# Computed sequence changes in a nanobody against the phosphocarrier protein HPr

## Sequences and site

The target is the phosphocarrier protein HPr from Bacillota, a small protein that relays phosphate groups during bacterial sugar uptake. The binder is a nanobody, a single antibody domain that meets its target mainly through three loops, CDR1 to CDR3. Both chains are numbered sequentially from the first residue shown.

Target sequence: MTQRTVTIKTSLDARQAAYFVQTASKFNSEIQVSVEDKKINAKSIMGTIALNMKEGQTATIFADGADEALAVEELAAVLC

Starting nanobody sequence: QVQLQESGGGLVQAGGSLRLSCAASGNTSSILVTGWYRQAPGKEREFVAGILVNGITDYADSVKGRFTISRDNAKNTVYLQMNSLKPEDTAVYYCAVLASSGRGRSLRFSYWGQGTQVTVSS

Backbone model:
Amino acid sequence: MTQRTVTIKTSLDARQAAYFVQTASKFNSEIQVSVEDKKINAKSIMGTIALNMKEGQTATIFADGADEALAVEELAAVLC
Amino acid sequence: QVQLQESGGGLVQAGGSLRLSCAASGNTSSILVTGWYRQAPGKEREFVAGILVNGITDYADSVKGRFTISRDNAKNTVYLQMNSLKPEDTAVYYCAVLASSGRGRSLRFSYWGQGTQVTVSS
């Protein structure tokens, strides 16, 4: 399992939230994202919407699987 | 400005099937997620299923394996195939859309249909 913490550079609008889910879905790893004590499945559109990621918040990306390192790297790049 | 029209609701026996349709019109290129929600009497509205513009689907646990969401891009129509229906599926079903907003940065379903009644008799 690997994790990475980033500061969100730009609040996610609907298009960017959809893109985040699309990006997460490319990977085999189980992926979760935590913001302000909410933790959700990054491959869930409803979970990602509920997270409501805003500029300046801290997000922690958790990935567990064969592609976990690439998963955290690419998802971090979407957020920062 | 997206308008949504649901159809396909009705009365069905337990174990039966229905297919709901949600036809979208207006600025349909702005649609990012189409979802189905339901509300039974005395209960809060709950998520049923959603489909992302790229085809990724999401389902409530209570309907997984029984309901299938799909989309026909040529018709701007999203379908909810409901199989193995149970009395507890009885509700008003709403189609809703999360669209890219030209002004807002909000992540909320902004456009809703009028709802269609589904009644499953035992």

Every structure and every outcome below is computed, with variants ranked by how good their predicted interfaces look; nothing here has been measured.

In the starting model, the binder covers a largely nonpolar patch on the target's helices, made of A14, A17, A18, V21, I45, M46 and I49, with the polar residues R15, Q22 and S25 among them and D13 and S44 in adjoining loops. From CDR1, binder L32 lies against A14 and R15, and V33 against I45. Framework residue F47 meets M46. In CDR2, L52 covers A18, V21 and I45; N54 hydrogen-bonds to Q22; I56 rests on Q22 and S25; and D58 hydrogen-bonds to S44 and to the backbone of M46. In CDR3, L98 sits on A14 and I49, L107 on D13, A14, A17 and I49, and F109 on M46.

Each variant is compared with the working design, which is the best sequence so far and at first the starting one.

## 1. I56Y/S100T

This variant changes I56 in CDR2 to tyrosine and S100 in CDR3 to threonine, and it comes out plainly behind the working design in the prediction. I56 packs against target residues Q22 and S25, while S100 only grazes R15. The model does not place the variant reliably, so its new contacts cannot be read. Tyrosine's extra bulk at 56 may fit poorly, but the two changes are not separated. The starting sequence remains the working design.

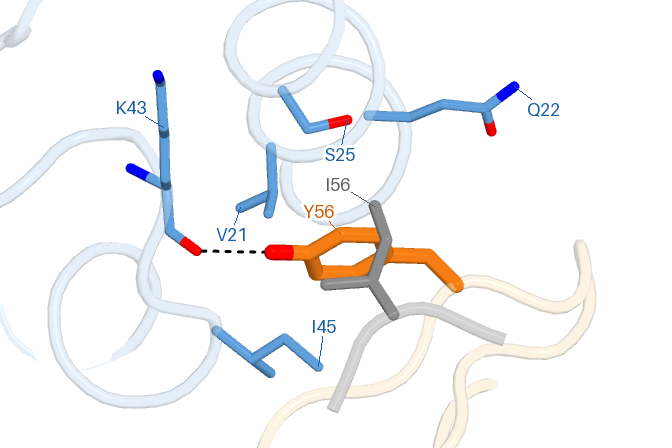
Close-up of I56Y, with the old side chain gray, the new one orange and target residues V21, Q22, S25, K43 and I45 blue. These views use one predicted model apiece and draw its polar contacts as dashes; the discussion ignores those that don't recur across predictions.

## 2. L32I/F109I

Here L32 in CDR1 and F109 in CDR3 both become isoleucine, and the variant is level with the working design by the score. I32 keeps L32's packing on A14 and R15, as might be expected from a nonpolar side chain of the same size. F109 packs on M46, whereas I109 has no lasting contact with the target. S100 now packs on R15, which may offset that loss. With no gain, neither change is carried forward.

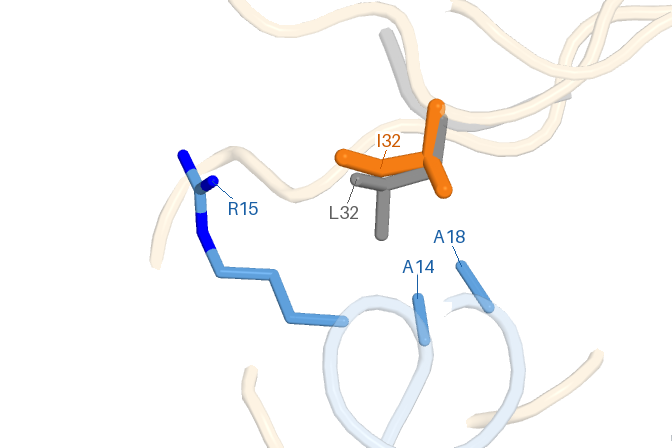
Close-up of L32I, with target residues A14, R15 and A18.

## 3. L98Y/R105N

Two CDR3 residues change, L98 to tyrosine and R105 to asparagine, and the variant is computed to be strongly unfavorable. L98 lies against A14 and I49; R105 has no stable contact to lose. The variant's own pose is too uncertain to interpret. One plausible reason is that tyrosine, larger and more polar than leucine, suits those two nonpolar residues poorly. The working design stays as it is.

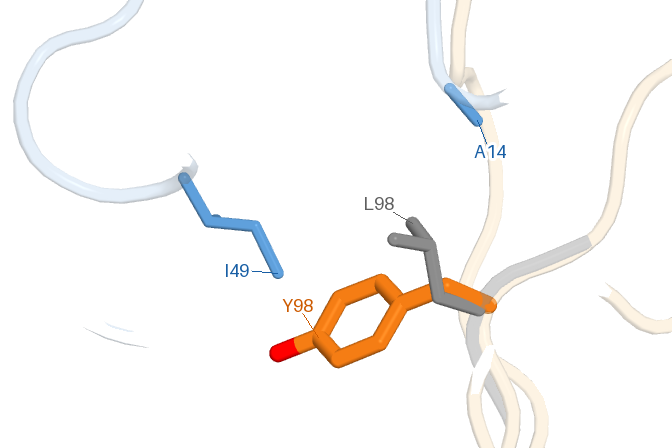
Close-up of L98Y, the variant laid onto the earlier design's pose, with target residues A14 and I49.

## 4. L32W/L107W

Tryptophan replaces leucine at both 32 and 107, and the variant plainly underperforms the working design in silico. L32 packs on A14 and R15, and L107 reaches D13, A14, A17 and I49. No trustworthy placement of either tryptophan is available. Both are much larger than leucine, so crowding is a reasonable inference, though the pair cannot show which position suffers. Both leucines are kept.

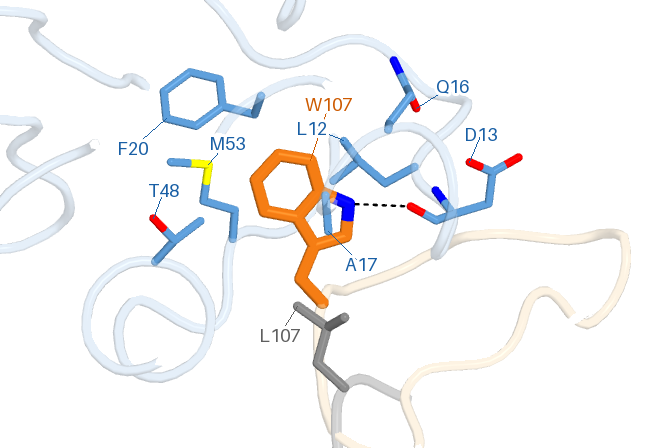
Close-up of L107W, with target residues L12, D13, Q16, A17, F20, T48 and M53.

## 5. L52V/F109L

L52 in CDR2 becomes valine and F109 in CDR3 becomes leucine; the result is inferior by a wide margin, by the score. L52 covers A18, V21 and I45, and F109 packs on M46. The model offers no dependable view of the replacements. Valine has less nonpolar surface than leucine and adds no polar group in exchange, which may contribute. F109I, tried earlier with L32I, was neutral, but that does not settle the effect of leucine at 109. Neither change is kept.

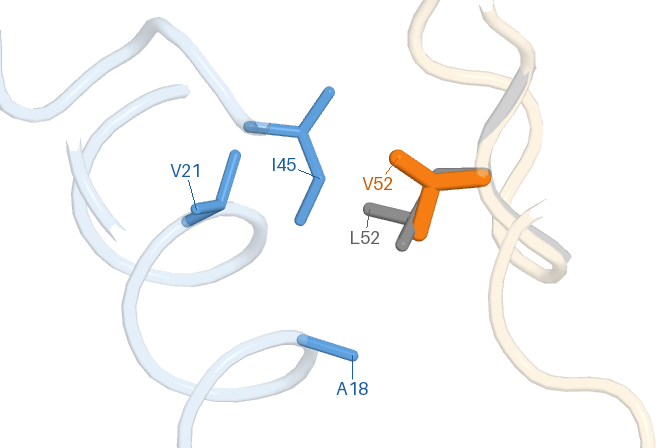
Close-up of L52V, the variant laid onto the earlier design's pose, with target residues A18, V21 and I45.

## 6. I56V/L107P

I56 is shortened to valine and L107 becomes proline, and this variant comes out plainly ahead in the prediction. V56 still packs on S25 but loses Q22, and P107 keeps D13, A14 and I49 but loses A17. Elsewhere, L52 now also packs on Q22, and S106 hydrogen-bonds to N52 and K54 of the target. These added contacts may outweigh the lost packing; the credit cannot be divided between the two changes. Both V56 and P107 enter the working design.

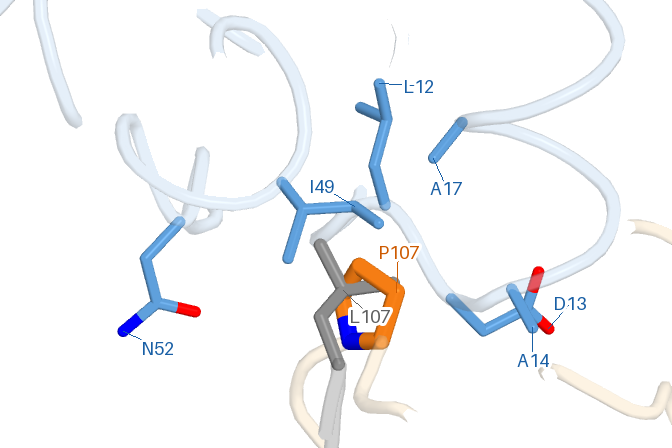
Close-up of L107P, with target residues L12, D13, A14, A17, I49 and N52.

## 7. S30G/L32E

In CDR1, S30 becomes glycine and L32 becomes glutamate, and the variant falls far behind the working design in the prediction. S30 has no stable target contact, while L32 packs on A14 and R15. The variant's pose cannot be read with confidence. Glutamate's negative charge is opposite to that of R15, so charge gives no ready explanation for the drop, and the contacts do not supply one. S30 and L32 are retained.

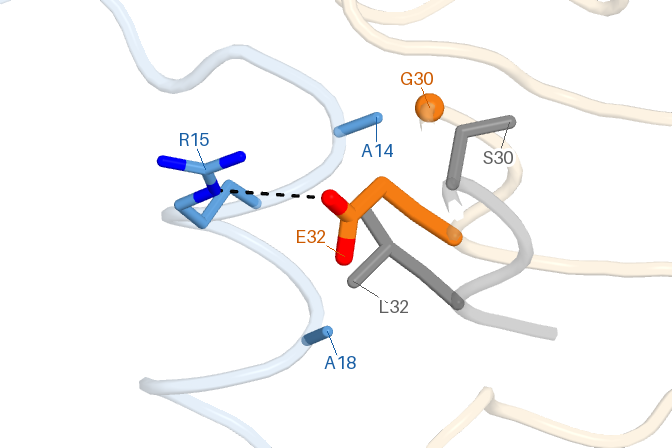
Close-up of L32E and S30G, with target residues A14, R15 and A18.

## 8. L32H/G50R

Histidine replaces L32 and arginine replaces G50 at the edge of CDR2, and the variant is computed to be highly unfavorable. L32 packs on A14 and R15, and G50 comes only lightly near I45. How the new side chains sit is not resolved. Arginine puts a long, charged side chain where glycine had none, beside a nonpolar target residue, which may be part of the problem. The working design does not change.

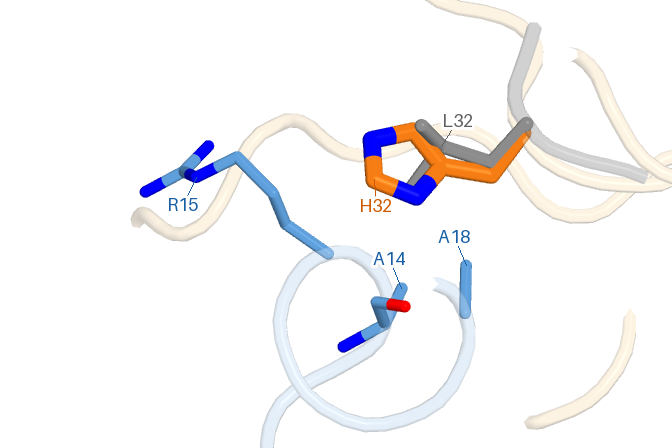
Close-up of L32H, the variant laid onto the earlier design's pose, with target residues A14, R15 and A18.

## 9. N54L/R105L

Leucine is introduced at N54 in CDR2 and at R105 in CDR3, and the variant is far inferior by the score. N54 packs on Q22, and R105 lightly touches L12 and D13. The model gives no firm position for either leucine. Both changes put a nonpolar side chain near a polar target residue, Q22 or D13, and this mismatch may matter. Their separate effects remain unknown, and N54 and R105 stay.

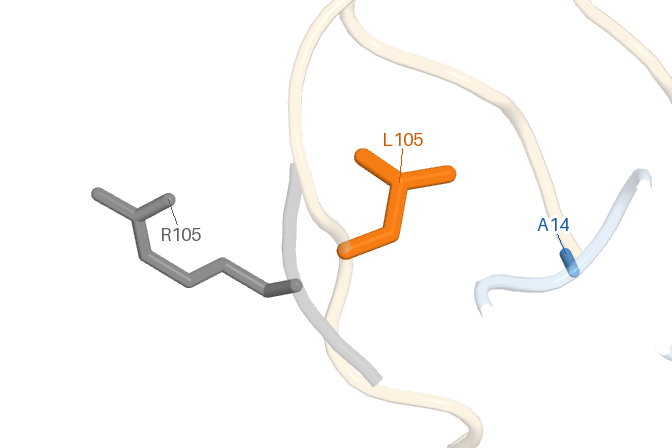
Close-up of R105L, with target residue A14.

## 10. L52F/P107V

L52 becomes phenylalanine and the recently adopted P107 becomes valine; the variant underperforms heavily in silico. L52 packs on A18, V21, Q22 and I45, and P107 on D13, A14 and I49. The contacts of the replacements cannot be judged from so uncertain a pose. Phenylalanine is bulkier than leucine and may not fit among the four residues around position 52, but valine at 107 could also be responsible. L52 and P107 are kept.

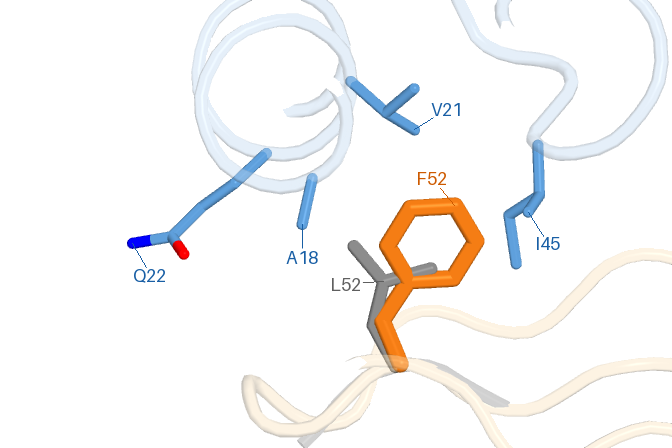
Close-up of L52F, the variant laid onto the earlier design's pose, with target residues A18, V21, Q22 and I45.

## 11. L32E/S110N

L32 becomes glutamate again, this time with S110 in CDR3 changed to asparagine, and the variant plainly outperforms the working design in silico. E32 packs on A14 and R15 just as L32 does, and position 110 has no stable target contact before or after. Glutamate's charge complements that of R15, a possible advantage, although no hydrogen bond between them appears. With S30G, in an earlier background, the same L32E went with a large drop, so its effect may depend on its surroundings. E32 and N110 are carried forward.

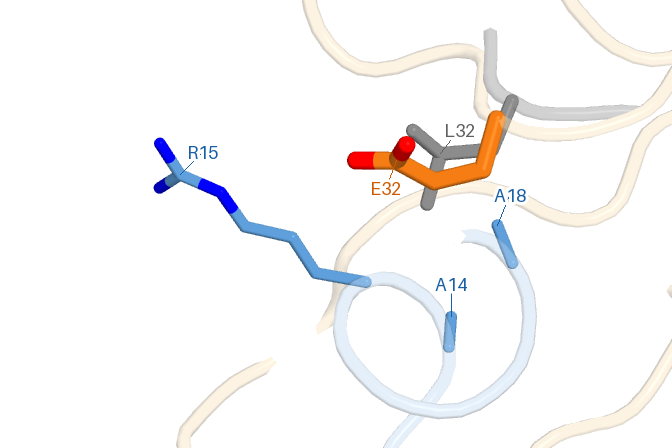
Close-up of L32E, with target residues A14, R15 and A18.

## 12. L98G/S106F

In CDR3, L98 is reduced to glycine and S106 is enlarged to phenylalanine, and the variant lands far behind in the prediction. L98 packs on A14 and I49, and S106 hydrogen-bonds to N52 and K54. The altered loop is not placed convincingly. Glycine has no side chain to cover the nonpolar pair, and phenylalanine's cannot hydrogen-bond, so either loss could contribute. L98 and S106 remain.

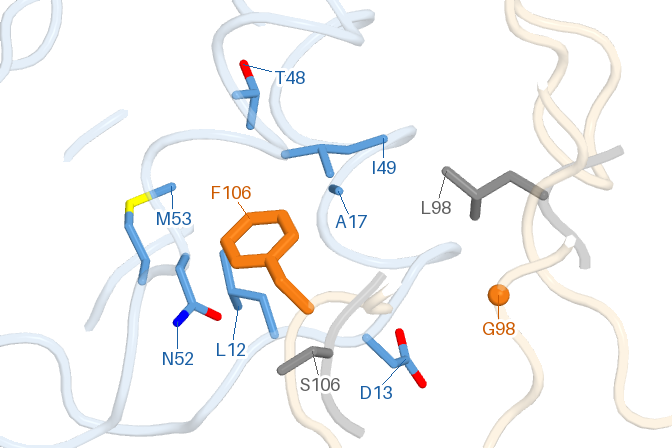
Close-up of S106F and L98G, with target residues L12, D13, A17, T48, I49, N52 and M53.

## 13. I51V/L52T

Two neighbors in CDR2 change, I51 to valine and L52 to threonine, and the variant is plainly superior by the score. Position 51 touches I45 only lightly in both versions. T52 gives up L52's packing on A18 and V21, keeps Q22 and I45, and gains a hydrogen bond to Q22; V56 also packs on Q22 now. A polar side chain that can bond to Q22 may repay the lost nonpolar contact. V51 and T52 join the working design.

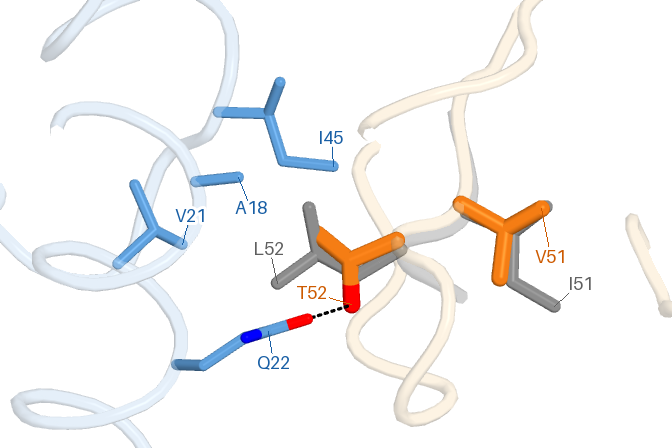
Close-up of L52T and I51V, with target residues A18, V21, Q22 and I45.

## 14. D58S/S106L

D58 in CDR2 becomes serine and S106 becomes leucine, and the variant is computed to be very unfavorable. D58 hydrogen-bonds to S44 and to the backbone of I45 and M46, and also packs on S44 and I45; S106 hydrogen-bonds to N52 and K54. The variant's contacts are not dependable enough to describe. Serine is shorter and uncharged, and leucine's side chain cannot hydrogen-bond, so polar contacts may be lost at both places. D58 and S106 stay.

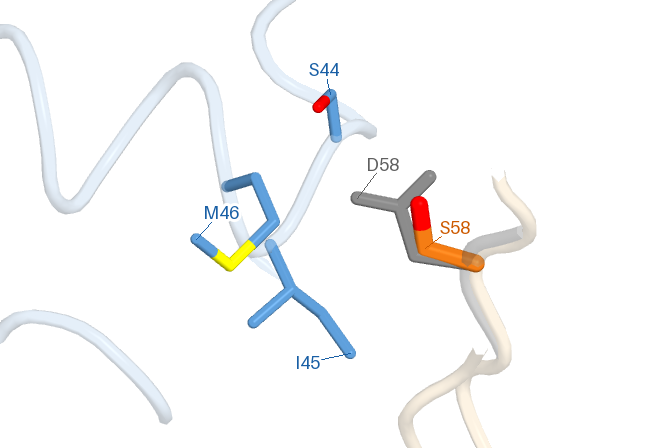
Close-up of D58S, the variant laid onto the earlier design's pose, with target residues S44, I45 and M46.

## 15. T52G/D58E

T52 is cut back to glycine and D58 is lengthened to glutamate; the variant underperforms by a wide margin in silico. T52 hydrogen-bonds to Q22 and packs on Q22 and I45, while D58 holds its bonds to S44 and the backbone of I45 and M46. No reliable pose shows what replaces them. Glycine lacks the side chain that makes T52's contacts, and glutamate keeps the charge at a different length. Either could be costly, and both changes are dropped.

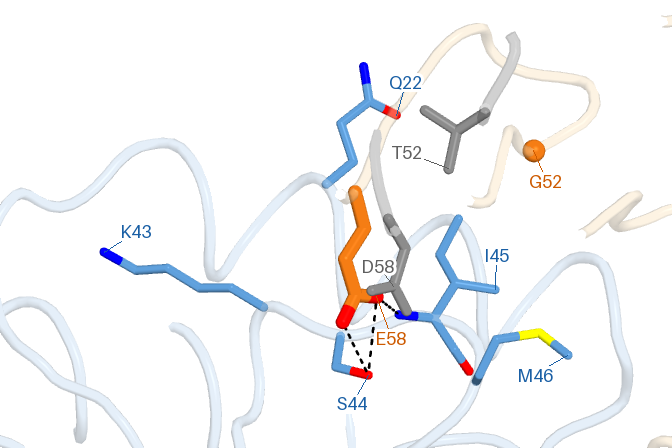
Close-up of D58E and T52G, with target residues Q22, K43, S44, I45 and M46.

## 16. T52L/N54D

Leucine returns at 52 while N54 becomes aspartate, and the variant is inferior by a large margin, by the score. L52 regains A18 and V21 and still packs on Q22 and I45, but the hydrogen bond from T52 to Q22 is gone. N54 bonds to Q22 through its backbone; D54 bonds through its side chain and still packs there. V56 loses Q22, and P107 loses A17. The lost polar match at 52 may count for more than the added packing. T52 and N54 are kept.

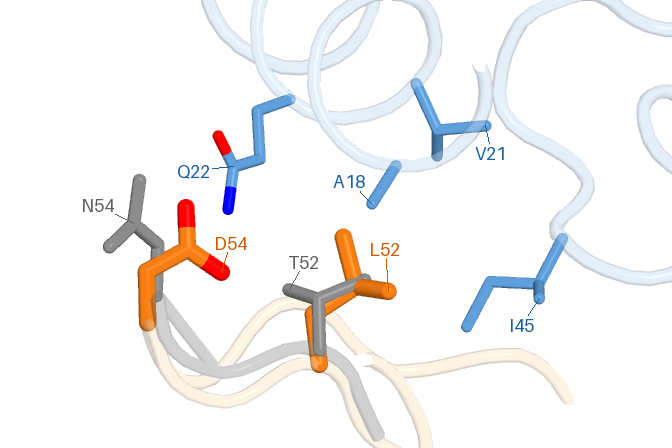
Close-up of T52L and N54D, with target residues A18, V21, Q22 and I45.

## 17. N54S/V56N

N54 becomes serine and V56 becomes asparagine, and the variant trails far behind the working design in the prediction. S54 still packs on Q22 but loses the backbone hydrogen bond. N56 packs on V21 and hydrogen-bonds to S25, in place of V56's packing on Q22 and S25. T52 loses both its hydrogen bond and its packing on Q22, and P107 loses A17. The weakened grip on Q22 is a likely factor, and one new bond to S25 does not appear to compensate. Neither change is retained.

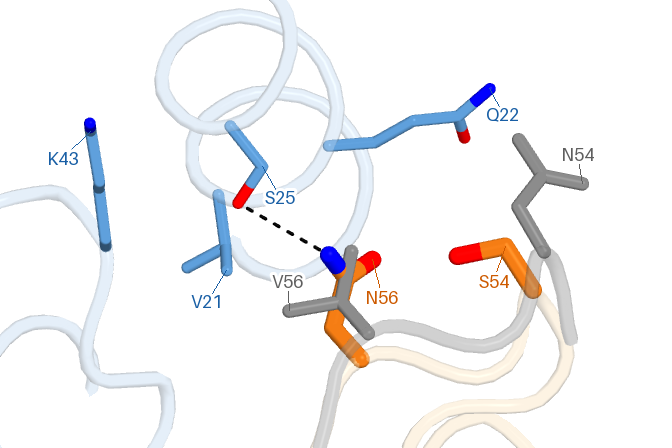
Close-up of V56N and N54S, with target residues V21, Q22, S25 and K43.

## 18. G104Y/R105Y

Two adjacent CDR3 residues, G104 and R105, become tyrosine, and the variant is computed to be severely unfavorable. Y104 touches L12 and D13 only lightly. Y105 packs on S11 and K54, and its backbone hydrogen-bonds to N52, where R105 made only slight contact with L12, D13 and A14. Meanwhile T52 loses its bond to Q22, S106 its bond to N52, and P107 its contact with A17. Two bulky side chains may disturb the loop enough to cost more than they add. G104 and R105 stay.

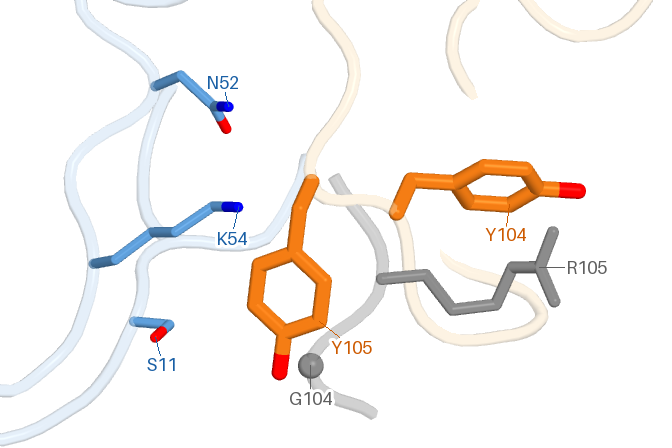
Close-up of G104Y and R105Y, the old binder laid onto the new pose, with target residues S11, N52 and K54.

## 19. G50F/G102I

Phenylalanine replaces G50 and isoleucine replaces G102 in CDR3, and the variant is far inferior by the score. G50 lightly touches I45, and G102 lightly touches D13. The model leaves the new side chains without a credible position. Both glycines give way to large nonpolar groups, so crowding is a fair inference, though not one the contacts can confirm. Both glycines remain.

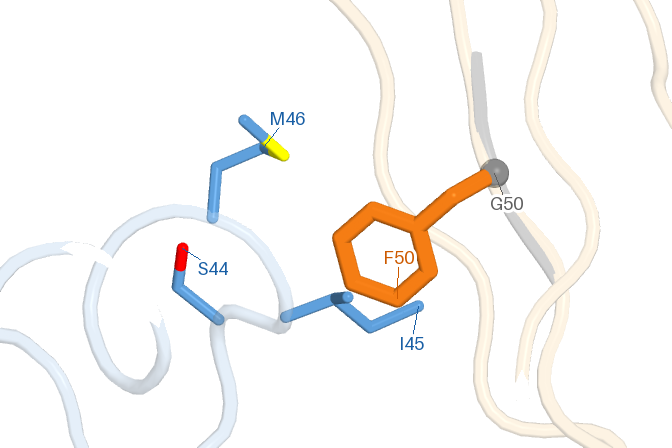
Close-up of G50F, the variant laid onto the earlier design's pose, with target residues S44, I45 and M46.

## Final design

The best design overall is the one reached with I51V/L52T. It differs from the start by L32E, I51V, L52T, I56V, L107P and S110N, and it far outperforms the starting sequence in silico. Its predicted interface is held with moderate confidence.

Final nanobody sequence: QVQLQESGGGLVQAGGSLRLSCAASGNTSSIEVTGWYRQAPGKEREFVAGVTVNGVTDYADSVKGRFTISRDNAKNTVYLQMNSLKPEDTAVYYCAVLASSGRGRSPRFNYWGQGTQVTVSS

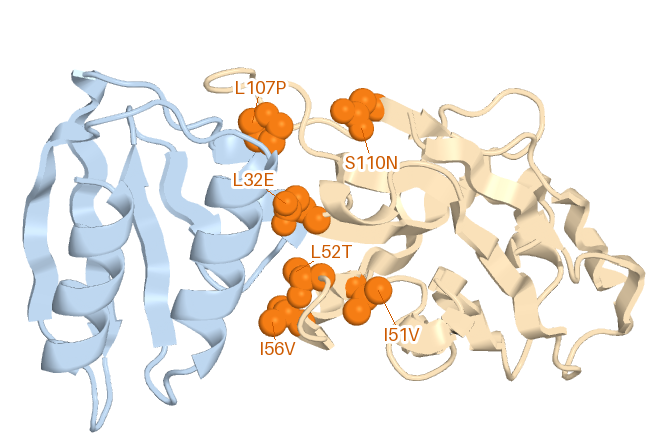
The whole final complex, with the target pale blue, the binder pale orange and the side chains that differ from the start shown as orange spheres.

## What this target wants from a binder

The predictions favor a binder that covers the nonpolar helical patch while meeting the polar residues around it with matched groups. Q22 is the clearest example. Threonine at 52 both bonds to it and packs on it, and T52 belongs to the best design, whereas valine, phenylalanine, glycine and a return to leucine all came with large drops. Asparagine is favored at 54, since leucine, aspartate and serine all fared far worse, each alongside another change. At 56, a compact nonpolar side chain such as valine looks preferable to tyrosine or asparagine.

Aspartate at 58 appears to anchor S44 and the backbone of I45 and M46; serine and glutamate were both unfavorable in company. Serine at 106 can bond to N52 and K54, which phenylalanine and leucine side chains cannot. Leucine at 98 suits A14 and I49 better, by these predictions, than tyrosine or glycine does. At 107, proline is preferred, with tryptophan and valine behind in their pairs.

Some positions call for more caution. Glutamate at 32 accompanied both a large drop and a gain, so its value beside R15 probably depends on the rest of the design. F109 packs on M46, yet isoleucine there was neutral in its pair and leucine strongly unfavorable in its own. V33 and F47 contribute nonpolar contacts to I45 and M46 but were never varied.

The predictions also advise against filling the glycines at 50, 102 and 104 with large side chains, or replacing R105, though none of these changes was tested alone. More contact is not a safe guide by itself: leucine at 52 and tyrosine at 105 both added packing in variants that scored far worse.